The target is a DUF4440 domain-containing protein from Actinomycetes.

Target sequence: MESSSQRHELIRREPIFHHPELIWDASSFDEQIAEDFNEVGASGRCYSRSEVKEIVLGRLKGTHADSLTDGYRIEGAESRILADDVVQVLYTLRTPSRVTRRSTLYRRRDSTWQAVFHQGTVVEGATG

Starting binder sequence: NDIRRRLKRIIDRMKRILADELRALLAADREVRRRGSSGENAAIDEILSDMIEELTRMLDRLNNLRYMLQ

Structure prediction before any mutation:
């Protein structure tokens, strides 16, 4: 059973990909993001790991916009232990333009945790 | 309105500064942990962890304020 401290550290990684202190280059991305990672965007688009990596690195270089630059609020963050080596983090992400529900699955590999899946879902008719 | 624009600029700069410092602190804390769990290293790790938590909370506050300013 993973510790409460470890689950709090996973929650602090959210919103995933928007913490340049945790992911700032390709190497740090590869440390935190599993080889089989994929994502379903809040609008329903599917992204492969390589597509997400390109977007994240482009954002860090300033060649892509960061949708969270105008600020955000995380509400209701919680973690669920799904297996000895799988934790799910759930939260609501509020931005000026929309409200989304978010889920990130983390899997432990050796002594480290990597994100394996992220999905957002737009809360219809809600804004910030 | 002029005040809101000035605050947004200040917040955006503070976020970059804090993110840079947090990255350095996280790297330092990882190095201390890698060197072992001796009493001295454990004490240093505790202090660095506390600093990391405080700066993380400041980033959260800056993001929230930025959200309020839109």
């Amino acid at each position: 059973m993973e510790s409460s401290s470890q689950r709090h550290e996973l929650i602090r990684r959210e919103p995933i990909f928007h913490h340049p202190e945790l992911i700032w280059d390709a190497s740090s991305f590869d440390e935190q993001i599993a080889e089989d990672f994929n994502e379903v965007g809040a609008s329903g688009r599917c992204y492969s790991r390589s597509e997400v990596k390109e977007i994240v690195l482009g954002r860090l270089k300033g060649t892509h916009a960061d949708s969270l630059t105008d600020g955000y609020r995380i509400e209701g963050a919680e973690s669920r232990i799904l297996a000895d080596d799988v934790v799910q983090v759930l939260y609501t992400l509020r931005t000026p333009s929309r409200v989304t529900r978010r889920s990130t699955l983390y899997r432990r590999r050796d002594s480290t945790w990597q994100a394996v899946f992220h999905q957002g879902t737009v809360v219809e008719g809600a804004t910030g | 309105n002029d005040i809101r624009r000035r605050l947004k600029r200040i917040i955006d700069r503070m976020k970059r500064i804090l993110a840079d410092e947090l990255r350095a602190l996280l790297a330092a804390d990882r190095e201390v942990r890698r060197r072992g769990s001796s009493g001295e290293n454990a004490a240093i790790d505790e202090i660095l962890s506390d600093m990391i938590e405080e700066l993380t909370r400041m980033l959260d506050r800056l993001n929230n304020l930025r959200y309020m300013l839109q």

All structures and effects on binding described here are computed predictions, not laboratory measurements.

Round 1 takes the starting binder as the baseline, meaning the best design so far. Its N64, on the second helix, hydrogen bonds to target R73, and its terminal Q70 rests on target P96. Do N64H and Q70D together favour or disfavour binding?

Prediction: They strongly disfavour it. The variant has no reliable placement on the target, and the effects of the two changes cannot be separated.

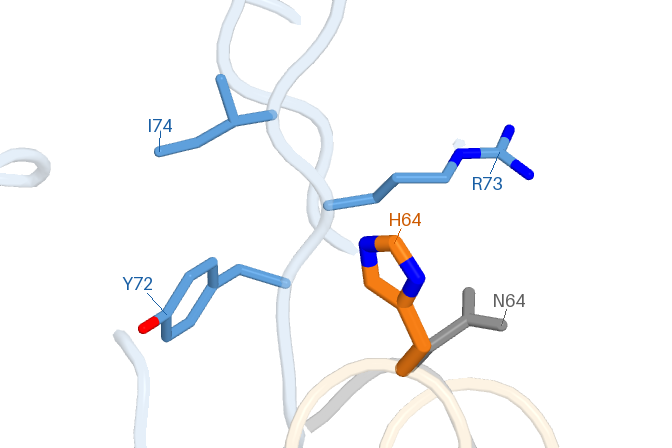
N64H with target Y72, R73 and I74, showing the old side chain in gray, the new one in orange and target residues in blue. Throughout, dashed lines are the polar contacts of just the one model drawn; some don't hold up in repeat predictions, and the text doesn't count them.

Round 2. Binder N63, on the second helix, lies against target Y72 and hydrogen bonds with it, including backbone to backbone. Does N63Q weaken or strengthen the association?

Prediction: It does neither, so the baseline stays. Q63 still touches Y72 but loses the hydrogen bonds, which suggests they are dispensable.

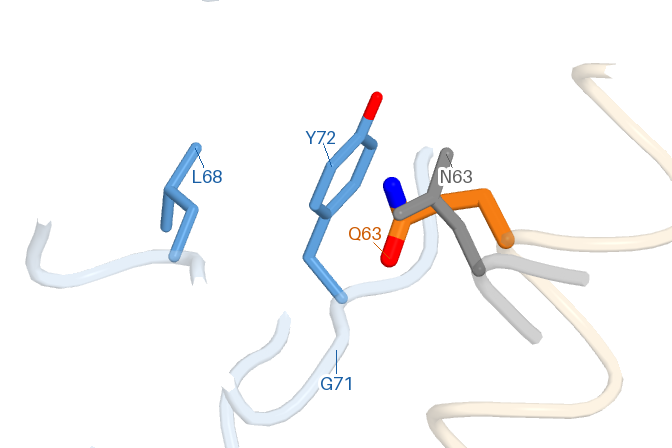
N63Q with target L68, G71 and Y72.

Round 3. Binder Y67, on the second helix, covers target G71, Y72, R73, R94, T95, P96 and G128, and hydrogen bonds to the G128 backbone. With Y67N, would the binder be poorer or better?

Prediction: Much poorer. No dependable binding position emerges, probably because the small, polar asparagine cannot replace the ring's broad packing.

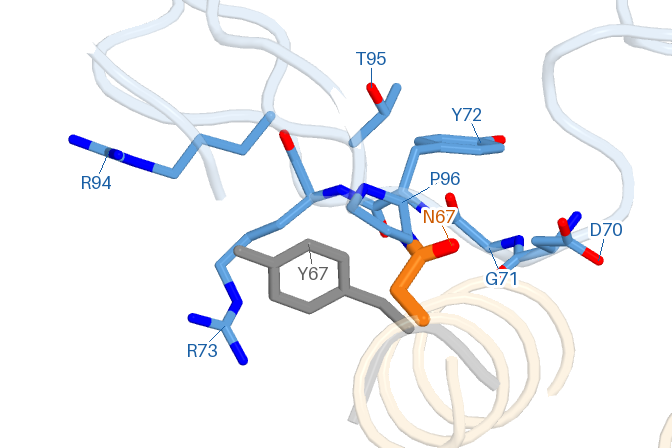
Y67N, overlaid on the baseline pose, with target D70, G71, Y72, R73, R94, T95 and P96.

Round 4. Binder L22, on the first helix, leans on target E21. If L22H went in, would the complex be more or less stable?

Prediction: Less stable. The binder's placement becomes uncertain. A polar ring may fit against the carbon stem of E21 less well than leucine does.

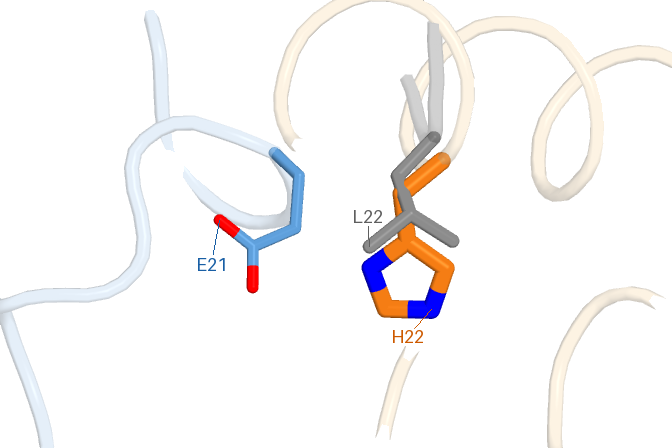
Binder L22H with target E21.

Round 5. Binder M68, on the second helix, only grazes target R73. Would M68A make binding worse or better?

Prediction: Neither, and the change is not kept. A68 has no lasting target contact, and the backbone hydrogen bond between binder N63 and target Y72 disappears. The methionine seems to contribute little.

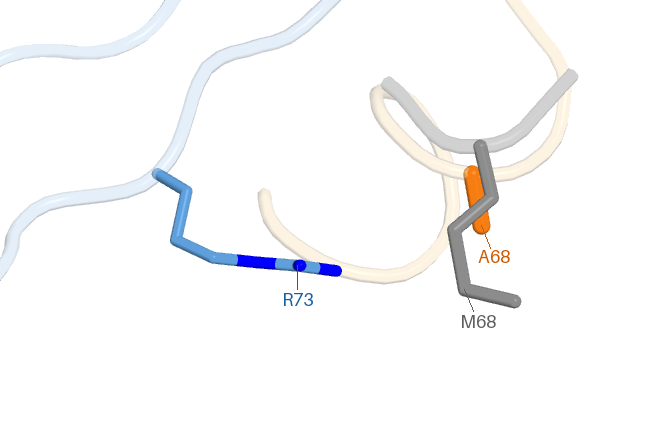
M68A with target R73.

Round 6. Y67D replaces the binder tyrosine that spans target G71 to R73, R94 to P96 and G128. Does the variant retain, exceed or fall short of the baseline's binding?

Prediction: It falls far short, with no settled pose. Aspartate probably gives up the packing while bringing negative charge near target D70.

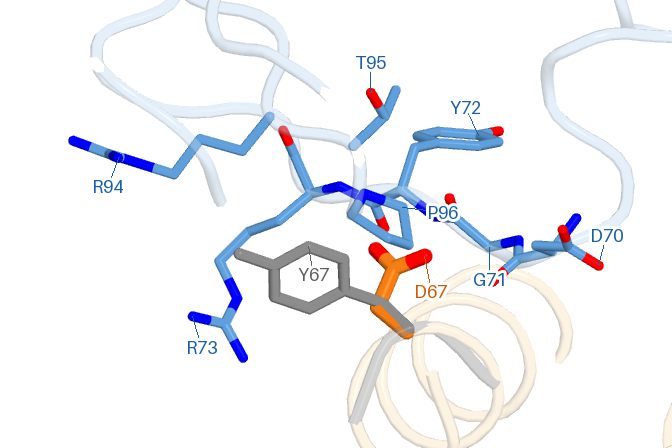
Y67D, overlaid on the baseline pose, with target D70, G71, Y72, R73, R94, T95 and P96.

Round 7. N63V puts a nonpolar side chain where the binder's asparagine touches and hydrogen bonds to target Y72. Does it favour or disfavour binding?

Prediction: It does neither, and N63 stays. V63 sits against target G71 and Y72 without hydrogen bonds, so simple contact appears to be enough here.

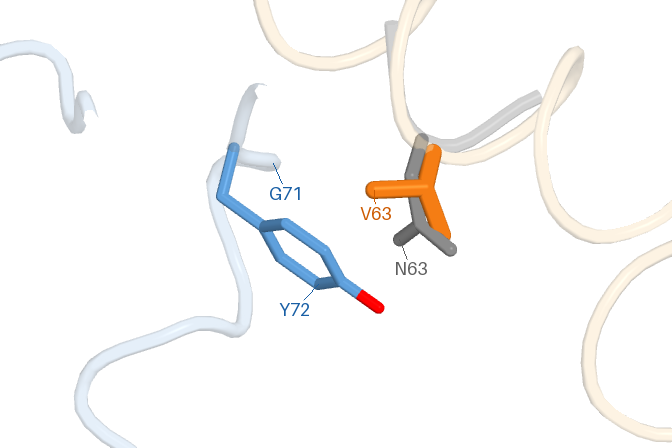
N63V with target G71 and Y72.

Round 8. Binder A19, on the first helix, brushes target P20 and E21, while binder L59, on the second, just reaches E21. Do A19L and L59K together weaken or strengthen the association?

Prediction: They do neither, and are not carried forward. L19 rests on P20, and K59 forms a salt bridge with E21 and a hydrogen bond to the target's H19. Binder R30 also settles against target W24. The contacts do not explain why these additions bring no gain.

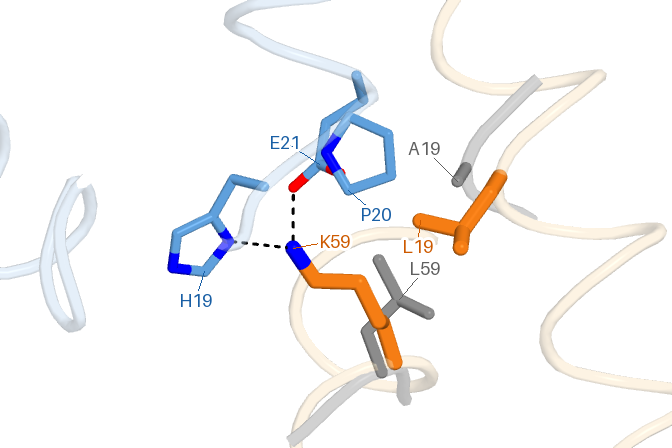
L59K and A19L with target H19, P20 and E21.

Round 9. Binder R66, on the second helix, lies along target D70 and G71 and forms a salt bridge with D70. Supposing R66Y were present, would the binder be poorer or better?

Prediction: Poorer. The variant cannot be placed with confidence. Tyrosine has no positive charge to pair with D70, which is a likely cause.

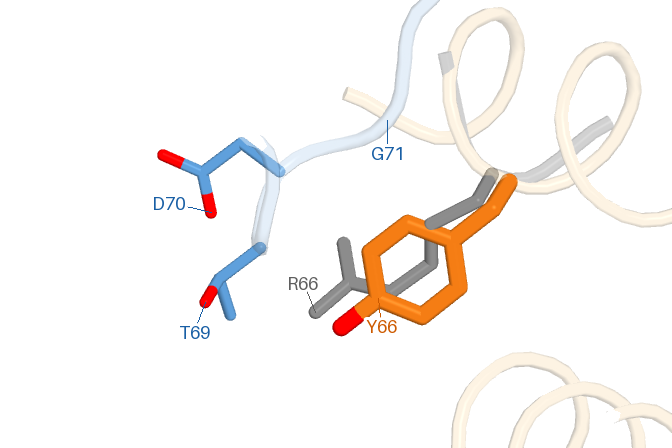
R66Y with target T69, D70 and G71.

Round 10. Binder A19 makes only glancing contact with target P20 and E21. If A19H went in, would the complex be more or less stable?

Prediction: More stable, and A19H joins the baseline. The binder's new H19 packs against P20 and hydrogen bonds to E21. Histidine seems to suit this loop by offering both a ring for the proline and a hydrogen bond donor for the glutamate.

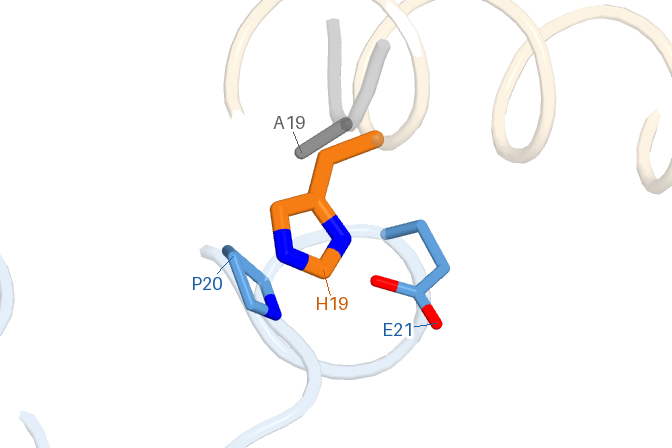
A19H with target P20 and E21.

Round 11. Binder T56, on the second helix, touches R12 on a target helix. Would T56R make binding worse or better?

Prediction: Much better, and T56R is kept alongside A19H. R56 still lies against R12 and forms a salt bridge with target E9. Elsewhere, binder E53 gains a hydrogen bond to target H8, binder D60 a salt bridge with R12, and binder N64 packing against target R73. This network probably outweighs the cost of placing the positive R56 and R12 close together.

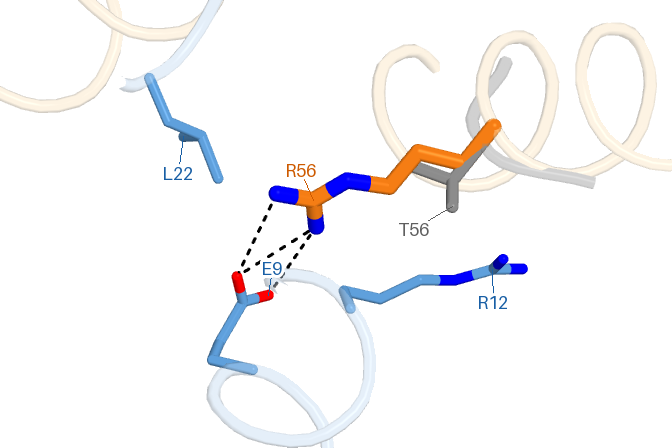
T56R with target E9, R12 and L22.

Round 12. Y67E exchanges the binder ring that covers target G71 to R73, R94 to P96 and G128 for glutamate. Does the variant retain, exceed or fall short of the new baseline's binding?

Prediction: It falls far short. The binder docks differently, with E67 forming a salt bridge to target R109. As with aspartate, the original patch seems unsuited to an acid, and a salt bridge elsewhere does not compensate.

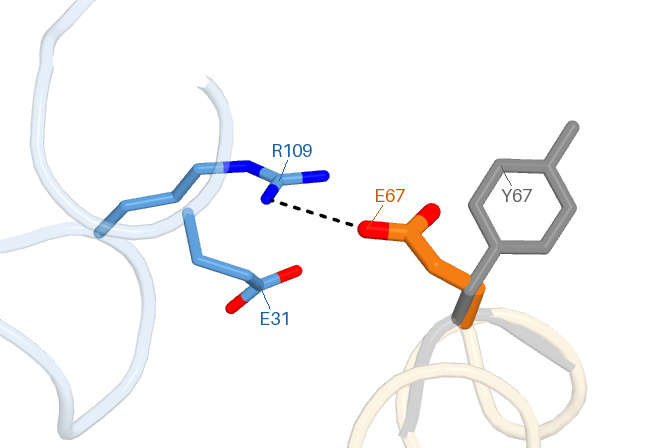
Y67E with target E31 and R109, the baseline binder overlaid on the variant's pose.

Round 13. Binder E53, on the second helix, hydrogen bonds to target H8 and forms a salt bridge with target R12. Does E53Q weaken or strengthen the association?

Prediction: It weakens it greatly, leaving no trustworthy pose. Glutamine has nearly the same shape but is neutral, so the charge probably matters, perhaps by offsetting the repulsion between binder R56 and target R12.

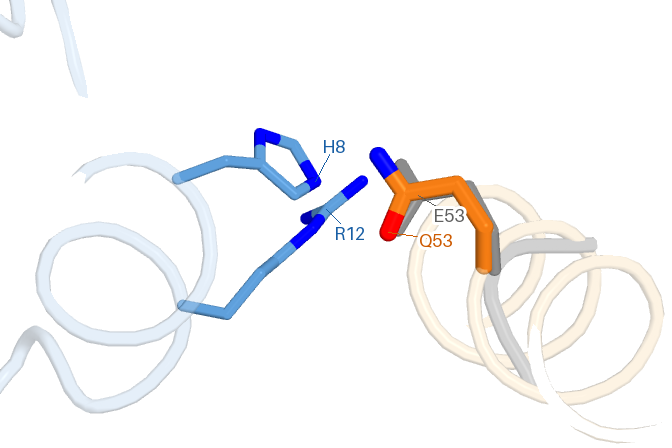
E53Q, overlaid on the baseline pose, with target H8 and R12.

Round 14. Binder D29, on the first helix, has no consistent target contact, while binder Y67 spans target G71 to R73, R94 to P96 and G128. Do D29R and Y67M together favour or disfavour binding?

Prediction: They favour it, and both enter the baseline. R29 forms a salt bridge with target E9. M67 keeps the tyrosine's packing partners except G128 and makes a backbone-to-backbone hydrogen bond with target D70, while binder N64 loses its packing against target R73. Methionine plausibly supplies the nonpolar bulk that asparagine and the acids lack, but neither change can be credited alone.

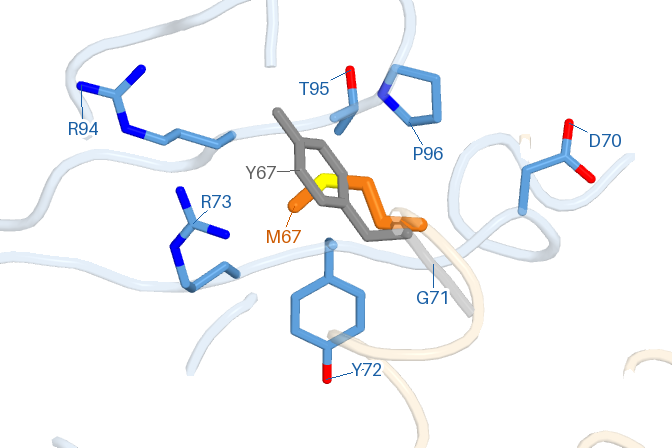
Y67M with target D70, G71, Y72, R73, R94, T95 and P96.

Round 15. Binder R23, on the first helix, rests against target E21 and W24, and binder E53 engages target H8 and R12. Supposing R23W and E53Y were present, would the binder be poorer or better?

Prediction: Much poorer, with no clear docking position. Losing the negative charge at position 53 may be enough, as E53Q suggests, though the bulky tryptophan could also contribute.

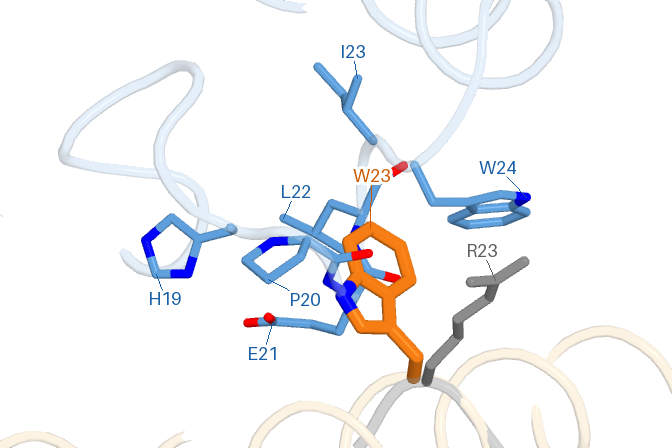
R23W, overlaid on the baseline pose, with target H19, P20, E21, L22, I23 and W24.

Round 16. Binder N63 still touches and hydrogen bonds to target Y72. If N63E went in, would the complex be more or less stable?

Prediction: Far less stable, and the binder's position is unresolved. Glutamine and valine are tolerated on the starting binder, so charge is a likelier cause than size or lost hydrogen bonds, possibly through repulsion from target D70.

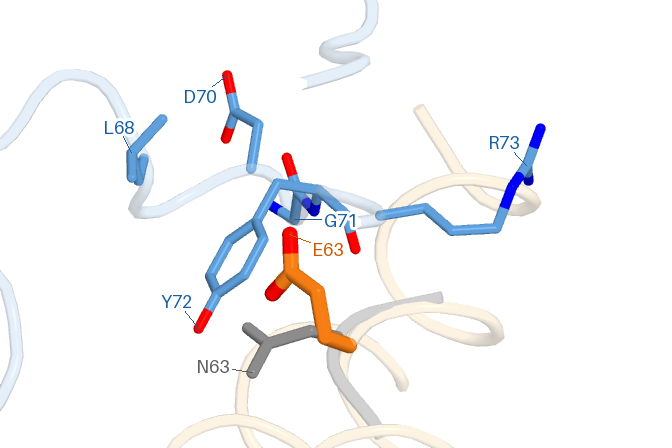
N63E, overlaid on the baseline pose, with target L68, D70, G71, Y72 and R73.

Round 17. On the binder's first helix, L26 presses on target E21 and R30 skims target W24. Would L26A with R30E make binding worse or better?

Prediction: Worse. A26 contacts E21 and W24, and E30 lies against W24. Binder K15 gains a hydrogen bond to the backbone of target T69, and binder L22 and I52 meet target P20 and E21 respectively. However, binder H19 loses its hydrogen bond to E21, binder R23 its packing there, and binder R29 its salt bridge with target E9. These losses may outweigh the gains, and either change could be responsible.

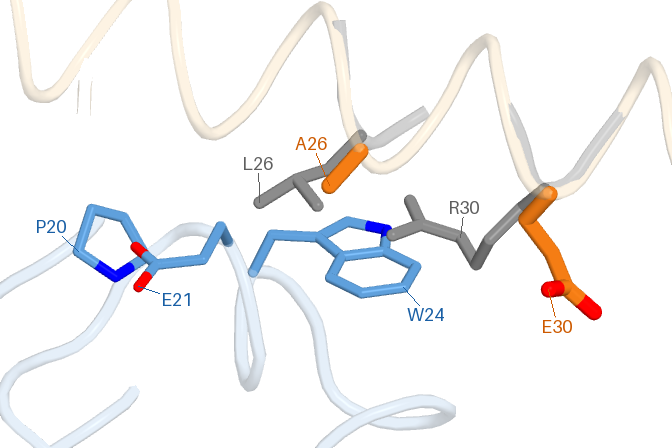
L26A and R30E with target P20, E21 and W24, the baseline binder overlaid on the variant's pose.

Round 18. R23Y replaces the binder arginine lying against target E21 and W24. Does the variant retain, exceed or fall short of the baseline's binding?

Prediction: It falls far short and has no reliable placement. A flexible, positive side chain probably suits the surroundings of E21 better than a rigid aromatic one, which also fits the variant containing R23W.

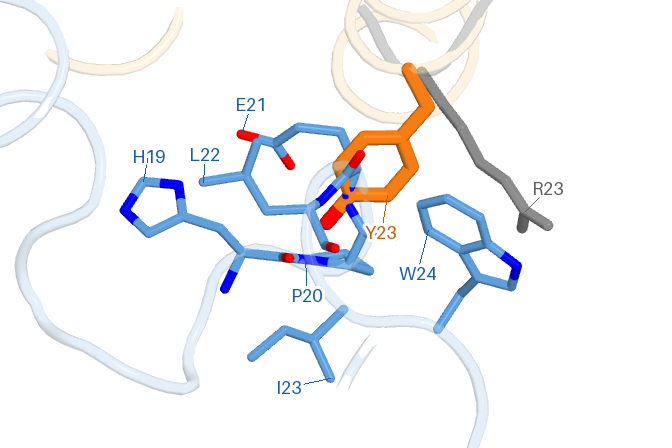
R23Y, overlaid on the baseline pose, with target H19, P20, E21, L22, I23 and W24.

Round 19. Binder L26 sits against target E21. Does L26Y favour or disfavour binding?

Prediction: It strongly disfavours it. Y26 touches target P20 and E21, but the binder adopts a different pose, suggesting that the larger ring does not fit the original arrangement.

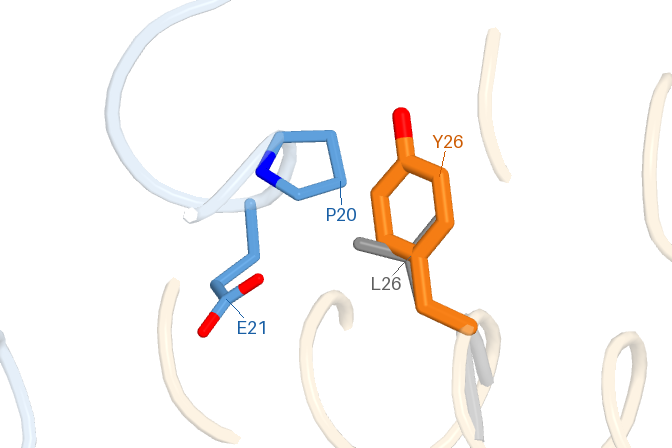
L26Y with target P20 and E21, the baseline binder overlaid on the variant's pose.

Which design ranks highest overall?

Prediction: The one carrying A19H, D29R, T56R and Y67M. It is predicted to bind far better than the starting binder, and its interface is modelled with confidence.

Final binder sequence: NDIRRRLKRIIDRMKRILHDELRALLAARREVRRRGSSGENAAIDEILSDMIEELRRMLDRLNNLRMMLQ

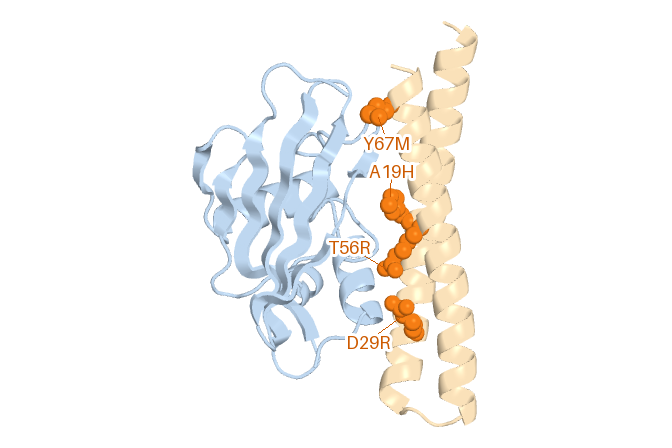
The whole final complex, with the target in pale blue, the binder in pale orange and side chains that differ from the start as orange spheres.

What does this target want from a binder?

Opposite the target helix bearing H8, E9 and R12, the predictions favour complementary charges: binder R56 for E9, with binder E53 and D60 around R12. Even a neutral look-alike at position 53 is best avoided. Binder R29 also pairs with E9, although its benefit is seen only together with M67.

At the target loop containing P20, E21 and W24, they favour histidine at binder position 19, leucines at 22 and 26, and arginine at 23. They disfavour histidine at 22 and tyrosine at 23 or 26.

Across target D70 to R73 and R94 to P96, they favour a large, mostly nonpolar side chain at binder position 67, such as methionine or tyrosine, and arginine at 66 to pair with D70. Binder N64 and Q70 are worth keeping, though they are only changed as a pair. Position 63 accepts asparagine, glutamine or valine, and 68 tolerates alanine. The predictions argue against glutamate at 63, and against asparagine or either acid at 67.